Engineer: A helix of our target, a type II toxin-antitoxin system RelE/ParE family toxin, presents a charged lysine right beside a hydrophobic patch.

The target sequence is: MFEVHLSTKAKKELEQLDENLRNRIVKILGVLQLDPVPVRFYDVKKMVGVENTYRIRIGKIRIIYTVIWKDKVVIVSKIGFRERVY

The starting nanobody is: QVQLVESGGGLVQPGGSLRLSCAASGSNSSNSDFGWYRQAPGKQRELVAHIDDDGITPYADSVKGRFTISRDNAKNTVYLQMNSLKPEDTAVYYCNEQRPRLSKGHFRVKIKLGSWGQGTQVTVSS

This is the structural model for those sequences.
């Protein structure tokens, strides 16, 4: 299983969401522990110009994360609206 | 808390199939996430398949394409269909309720588990 970690920024962004949306995102982050690129279930794109970095889109929210395949670690760097992720 | 009873294990030849069942009792089991775990002798228990209440079903790499998790909410039962079985799949298989949670301090995602049942033995041997 992959360990899923949040950056300080991503943690704060997640804490500012309402409870229902926060719980939904935590559930999605839980999926990353088994499938770090869950293209079957979510709108996932690999980000250009950055190694092993992906974006999941959930409505207007974007989750940006990097997969460290060697160590089986996912680092979530950003959870926010499209304009802030941009 | 949901009480869980695993069944359907047995002895099977390599390449064979088995279907495991996990009977859930207690209220609200249809709203819970569930996972199938396995523990081989001398190894730690590992998660191999997950199902959430939206039907999202991620798998461990070692079982992708061979195992399928599903559920029948009318029967409060979770299934694991295991195809193309290999000797490496030999283990005691357990199901458990799962709740993805933030760790204390909110820097990690972890899975809160319910109580373990007895499990069901799967043996893949010629």
């Amino acid at each position: 299983m992959f360990e899923v970690h949040l950056s300080t920024k991503a943690k704060k962004e997640l804490e500012q969401l309402d409870e229902n949306l926060r719980n939904r995102i935590v559930k999605i982050l839980g999926v990353l522990q088994l499938d770090p690129v869950p293209v079957r279930f979510y709108d996932v794109k690999k980000m250009v110009g950055v190694e092993n970095t992906y974006r999941i889109r959930i409505g207007k929210i974007r989750i940006i994360y990097t997969v460290i395949w060697k160590d089986k670690v996912v680092i979530v760097s950003k959870i926010g609206f499209r304009e802030r992720v941009y | 808390q949901v009480q869980l009873v695993e069944s359907g294990g047995g002895l099977v030849q390599p390449g064979g199939s088995l279907r495991l069942s996990c009977a859930a009792s207690g209220s609200n089991s249809s709203n819970s996430d569930f996972g199938w775990y396995r523990q081989a002798p001398g190894k730690q228990r590992e998660l191999v398949a997950h199902i959430d209440d939206d039907g999202i079903t991620p798998y461990a790499d070692s079982v992708k394409g061979r195992f399928t998790i599903s559920r029948d909410n009318a029967k409060n039962t979770v299934y694991l269909q295991m195809n193309s079985l290999k000797p490496e799949d030999t283990a005691v298989y357990y199901c458990n309720e799962q709740r993805p949670r933030l760790s204390k301090g909110h820097f990690r995602v972890k899975i809160k588990l319910g109580s373990w049942g007895q499990g069901t033995q799967v043996t893949v041997s010629s």

How do they meet?

Analyst: All structures and binding outcomes here come from computation, not measurement. Numbering is sequential along each chain. That lysine, target K27, forms a salt bridge with binder D53. CDR2 and the framework cover target V31, L34 and F41, while CDR3 pairs backbone to backbone with target V4 and L6.

Engineer: Call the best design so far the reference. What about P to L at position 58 in CDR2, where the proline rests on target V31 and L34?

Analyst: This is expected to reduce affinity greatly. No reliable pose emerges, but the patch may need proline's compact, rigid ring.

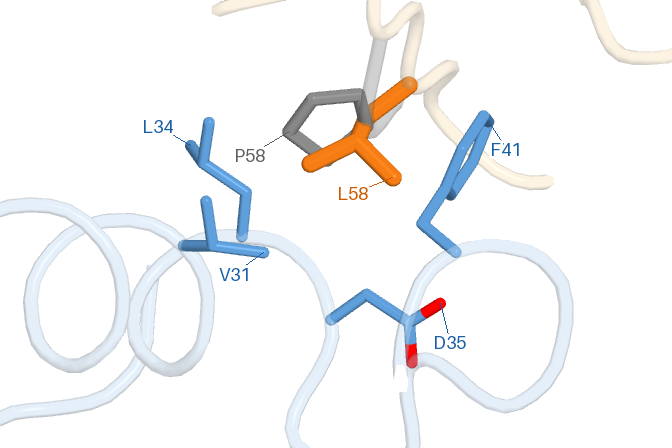
P to L at position 58, with the old side chain gray, the new one orange, and target V31, L34, D35 and F41 blue. The close-ups each come from a single predicted structure, whose polar contacts are dashed; the text follows the consensus of the predictions, so the two can differ.

Engineer: Take D to Y at position 33, D to N at 54, L to Y at 102 and R to K at 108. D33 grazes target K27, D54 has no stable partner, L102 contacts target L14 and V26, and R108 bridges to target E3 and lies against H5.

Analyst: The mutant is expected to be a much weaker binder. It has no dependable pose, and no single mutation can be blamed.

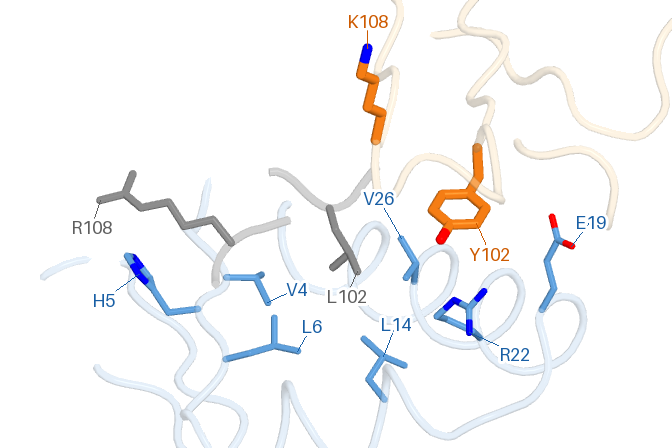
L to Y at position 102 and R to K at 108, overlaid on the earlier pose near target H5, L14 and V26.

Engineer: And P to F at position 100 in CDR3? That proline lies against target V26 and K27.

Analyst: It is expected to enhance affinity greatly, so F100 enters the reference. The ring keeps both contacts and adds target G30, while binder I111 gains target M1. Glycine has no side chain, so it probably leaves a hollow on the helix that phenylalanine fills.

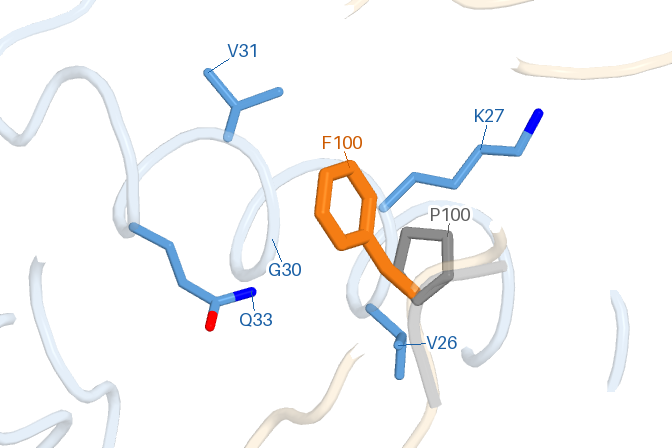
P to F at position 100, with target V26, K27 and G30.

Engineer: What about T to P at position 57 with F to R at 107? T57 brushes target R40 and F41. F107 pairs with the backbone of target L6 and leans on T8 and K11.

Analyst: A much weaker binder is expected. P57 settles against target F41, and R107 keeps the backbone bond but loses target T8 and K11. That lost packing may contribute, though this mutant cannot separate the two mutations.

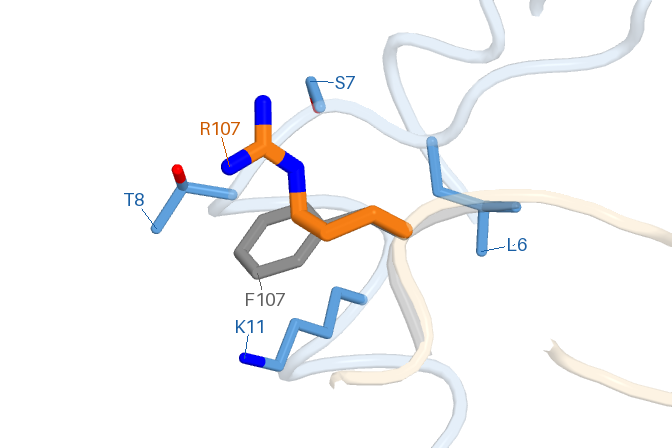
F to R at position 107, with target L6, T8 and K11.

Engineer: Consider D to N at position 33, D to E at 53, F to R at 100 and L to I at 102. Both aspartates now form salt bridges with target K27. F100 covers target V26, K27 and G30, and L102 meets target L14 and V26.

Analyst: Together they are expected to reduce affinity sharply, and no trustworthy pose results. Removing an acid and adding arginine beside a lysine plausibly creates repulsion, but the causes are entangled.

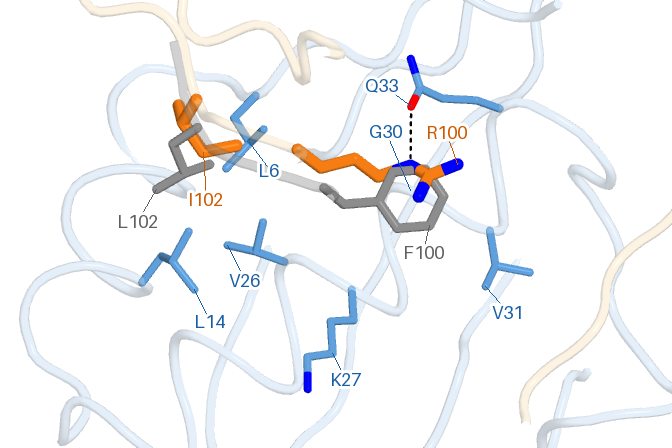
F to R at position 100 and L to I at 102, with target L14, V26, K27 and G30.

Engineer: What does T to P at position 57 do alone, given threonine's light contact with target R40 and F41?

Analyst: It is expected to reduce affinity, although P57 packs against target F41. The contacts don't explain this. Proline removes a backbone hydrogen-bond donor and may strain CDR2.

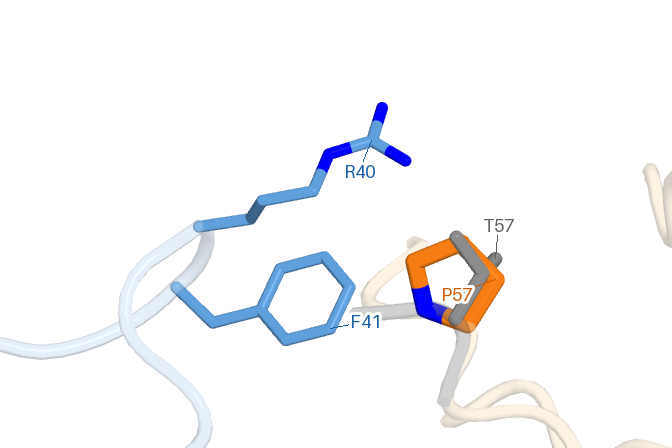
T to P at position 57, with target R40 and F41.

Engineer: How about R to Y at position 101 with F to R at 107? R101 skims target V26, and F107 has its backbone bond to target L6 and packing on T8 and K11.

Analyst: Affinity is expected to be about unchanged, so the reference stays. Y101 still only skims target V26. R107 retains target L6 and K11 and hydrogen-bonds to T8, suggesting that arginine's long chain can stand in for the ring in some settings.

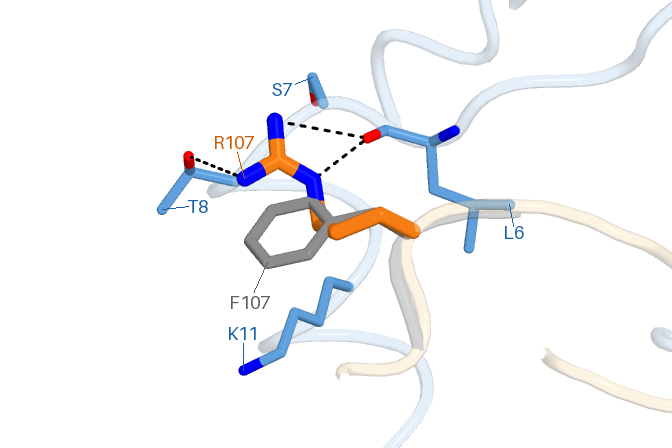
F to R at position 107, beside target L6, S7, T8 and K11.

Engineer: Take D to Y at position 33, P to K at 58, R to S at 101 and I to L at 111. D33 bridges to target K27, P58 rests on target V31 and L34, R101 grazes target V26, and I111 lies against target M1.

Analyst: These mutations are expected to reduce affinity greatly, and the pose becomes unreliable. Putting a charge on the hydrophobic patch and removing a salt bridge are both plausible costs, but neither is isolated here.

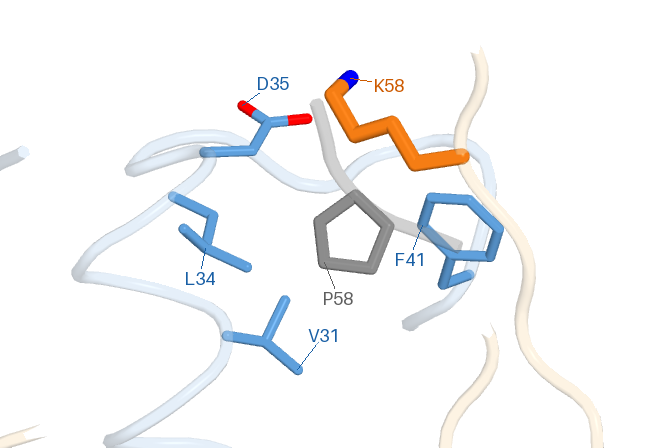
P to K at position 58, with target V31, L34, D35 and F41.

Engineer: And V to I at position 109? The valine pairs with the backbone of target V4 and nestles against V4 and L29.

Analyst: This mutant is expected to be a much weaker binder. I109 keeps those contacts, and it, L102 and F107 all gain packing on target L6. However, binder L102 loses target V26, H106 loses target K11, and F107 loses target T8. The extra carbon may shift this version of the loop unfavorably.

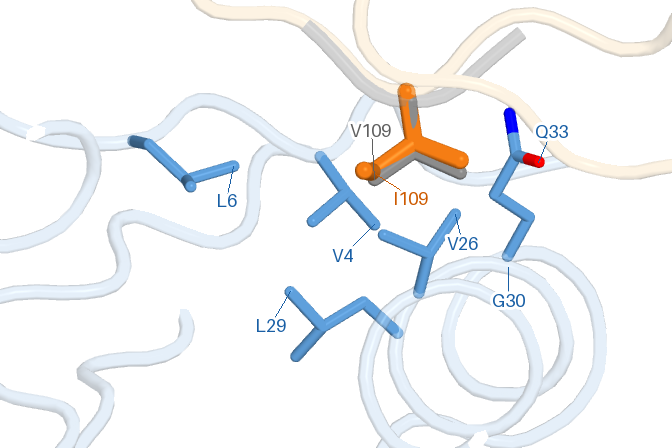
V to I at position 109, with target V4, L6, V26 and L29.

Engineer: Suppose F to R at position 107 accompanies V to I at 109. The old residues pair with target L6 and V4, with F107 against target T8 and K11, and V109 against target V4 and L29.

Analyst: The pair is expected to enhance affinity, and both join the reference. All those contacts persist, I109 adds target L6 and Q33, and L102 gains target L6. Since isoleucine alone fares badly, the positions appear coupled, perhaps because flexible arginine lets the loop accommodate the added bulk.

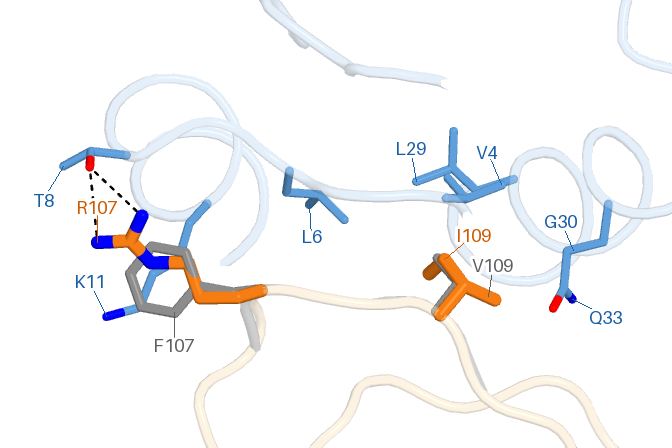
V to I at position 109 and F to R at 107, with target V4, L6, K11 and L29.

Engineer: What about I to L at position 56, which sits against target F41?

Analyst: Expect a weaker binder. L56 reaches target Y42 as well as F41, but L102 loses target L6 and R107 loses target T8. The different branching may tilt the nanobody at CDR3's expense.

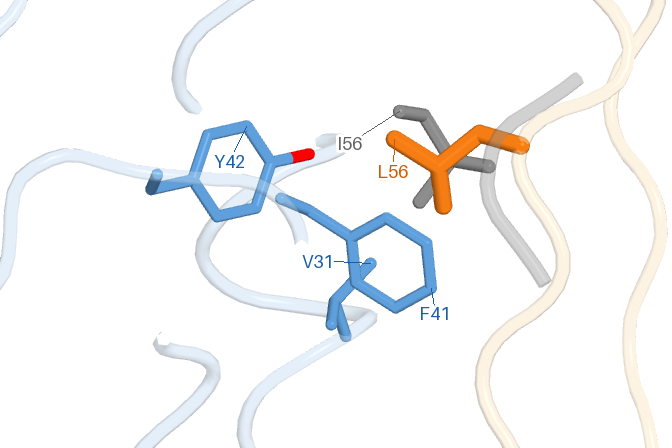
I to L at position 56, with target V31, F41 and Y42.

Engineer: Take I to V at position 56, P to G at 58, L to P at 102 and G to S at 105. I56 contacts target F41, P58 target V31 and L34, and L102 target L6. G105 has no lasting contact.

Analyst: These are expected to reduce affinity substantially. V56 adds target Y42, binder P102 and F100 meet target V26, and S105 grazes target K11. However, G58 hardly reaches target L34, and I109 loses target Q33. Losing the ring at 58 is one plausible cause.

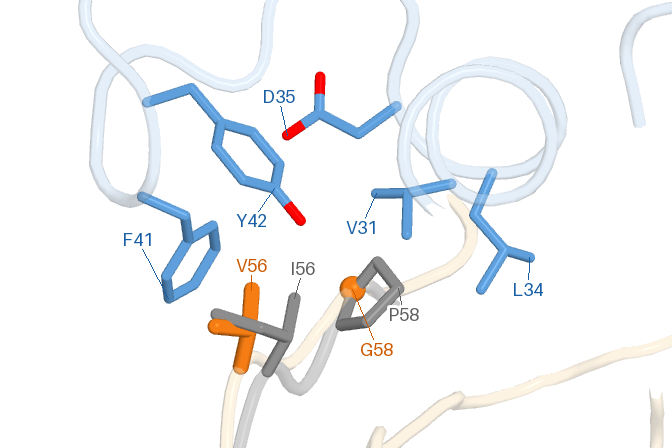
I to V at position 56 and P to G at 58, with target V31, L34, F41 and Y42.

Engineer: And D to L at position 52 with T to P at 57? D52 lightly contacts target K27, as T57 does target R40 and F41.

Analyst: The expectation is a far weaker binder. L52 only brushes target V31 and Y42. P57 packs against target F41, I56 gains target Y42, and F100 gains target V26, so the contacts offer no clear explanation.

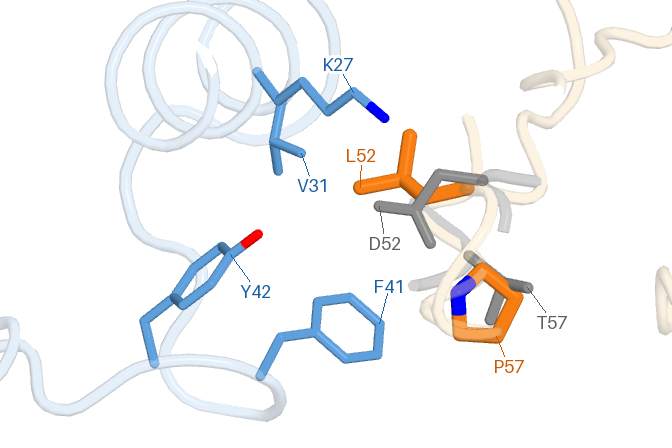
T to P at position 57 and D to L at 52, with target K27, V31, F41 and Y42.

Engineer: Consider I to L at position 56, T to V at 57, F to N at 100 and R to E at 107. I56 contacts target F41, T57 skims target R40 and F41, F100 covers target K27 and G30, and R107 engages target L6, T8 and K11.

Analyst: This set is expected to reduce affinity greatly, leaving the pose uncertain. Replacing the aromatic ring with a small polar group could uncover the helix, though the other mutations may matter too.

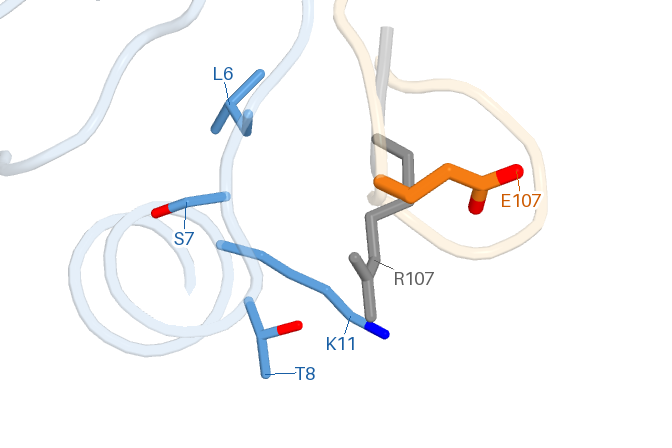
R to E at position 107, with target L6, T8 and K11.

Engineer: What about D to N at position 53, R to V at 101, L to F at 102 and K to S at 104? D53 bridges to target K27, R101 grazes target V26, L102 contacts target L6, and K104 has no regular partner.

Analyst: It is expected to be a stronger binder, and all four enter the reference. F102 spans target L6, K11 and L14. V101 grazes target V26, and S104 target K11 and E15. N53 gives up the salt bridge, R107 loses target T8, and I109 loses target Q33. Broader aromatic packing may outweigh those losses, but no mutant isolates it.

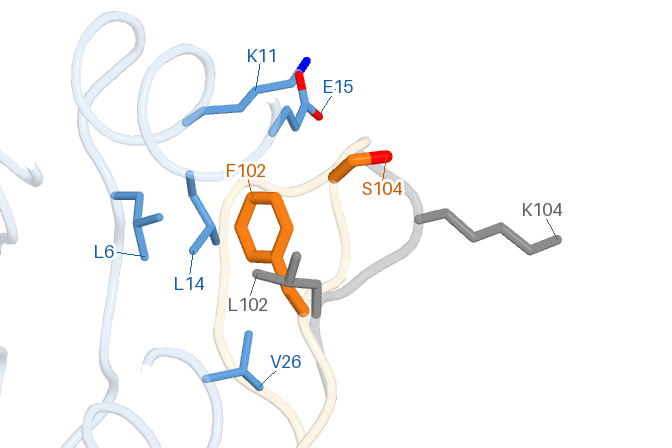
L to F at position 102 and K to S at 104, with target L6, K11, L14 and E15.

Engineer: How about T to V at position 57 with P to T at 58? T57 brushes target R40 and F41, while P58 rests on target V31 and L34.

Analyst: A much weaker binder is expected, with no settled pose. Threonine at 58 may be too polar or too flexible, although valine's share is unknown.

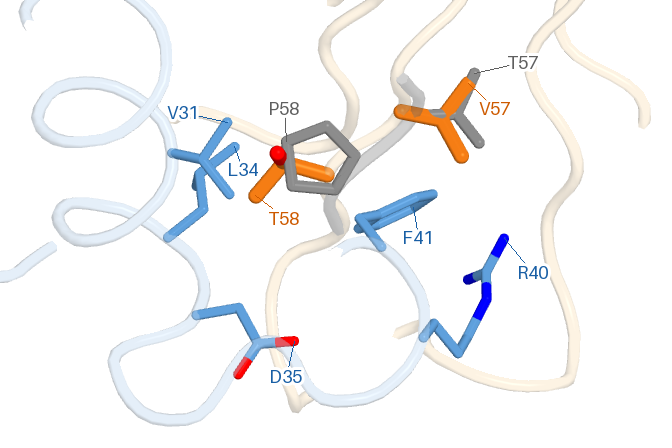
P to T at position 58 and T to V at 57, overlaid on the earlier pose near target V31, L34 and F41.

Engineer: And D to Y at position 33 with R to S at 107? D33 bridges to target K27. R107 hydrogen-bonds to the backbone of target L6 and lies against L6 and K11.

Analyst: They are expected to reduce affinity steeply. Y33 bonds to the backbone of target V26 and packs against V26 and K27, while binder D52 and D54 take up contact with that lysine. S107 trades the pairing with target L6 for a hydrogen bond to T8, and I109 loses target L6. The strand pairing probably loosens.

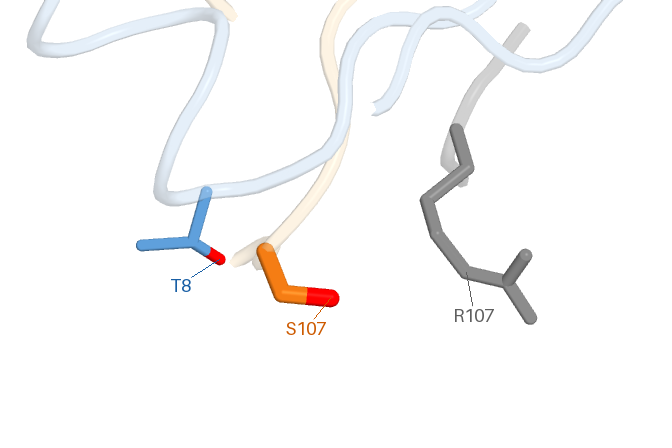
R to S at position 107 near target T8, with the old binder overlaid on the new pose.

Engineer: What about P to E at position 58, replacing the ring against target V31 and L34?

Analyst: That mutant is expected to be a far weaker binder, and it cannot be placed reliably. A flexible, charged side chain likely suits this hydrophobic patch poorly.

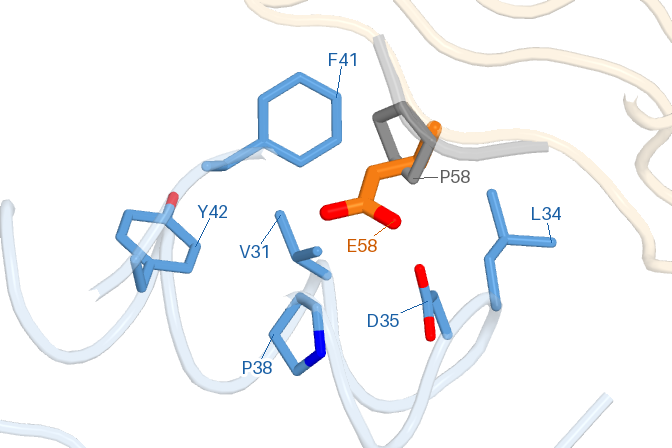
P to E at position 58, overlaid on the earlier pose near target V31, L34 and D35.

Engineer: Which design comes out best?

Analyst: The final reference is: QVQLVESGGGLVQPGGSLRLSCAASGSNSSNSDFGWYRQAPGKQRELVAHIDNDGITPYADSVKGRFTISRDNAKNTVYLQMNSLKPEDTAVYYCNEQRFVFSSGHRRIKIKLGSWGQGTQVTVSS

It carries N53, F100, V101, F102, S104, R107 and I109. It is expected to be a much stronger binder than the start, and its interface is predicted with confidence.

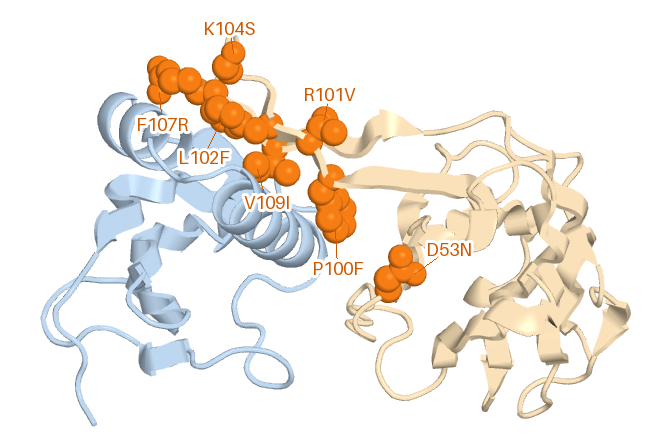
The final complex, with the target pale blue, the binder pale orange, and side chains that differ from the start as orange spheres.

Engineer: So what does this target want from a binder?

Analyst: The predictions favor phenylalanine at 100 over target K27 and G30 and, less certainly, at 102 against target L6, K11 and L14. They favor CDR3 backbone pairing with target V4 and L6, with isoleucine at 109 helping only alongside arginine at 107. Binder D33 supplies the acid for target K27, and framework K64 pairs with target D35. Hydrophobic L47, I56 and P58 cover target M1, V31, L34 and F41.

They disfavor proline at 57, leucine at 56, and every mutant that replaces proline at 58. Polar residues at 100 and loss of the acid at 33 also look unfavorable, though those appear only in combination with other mutations.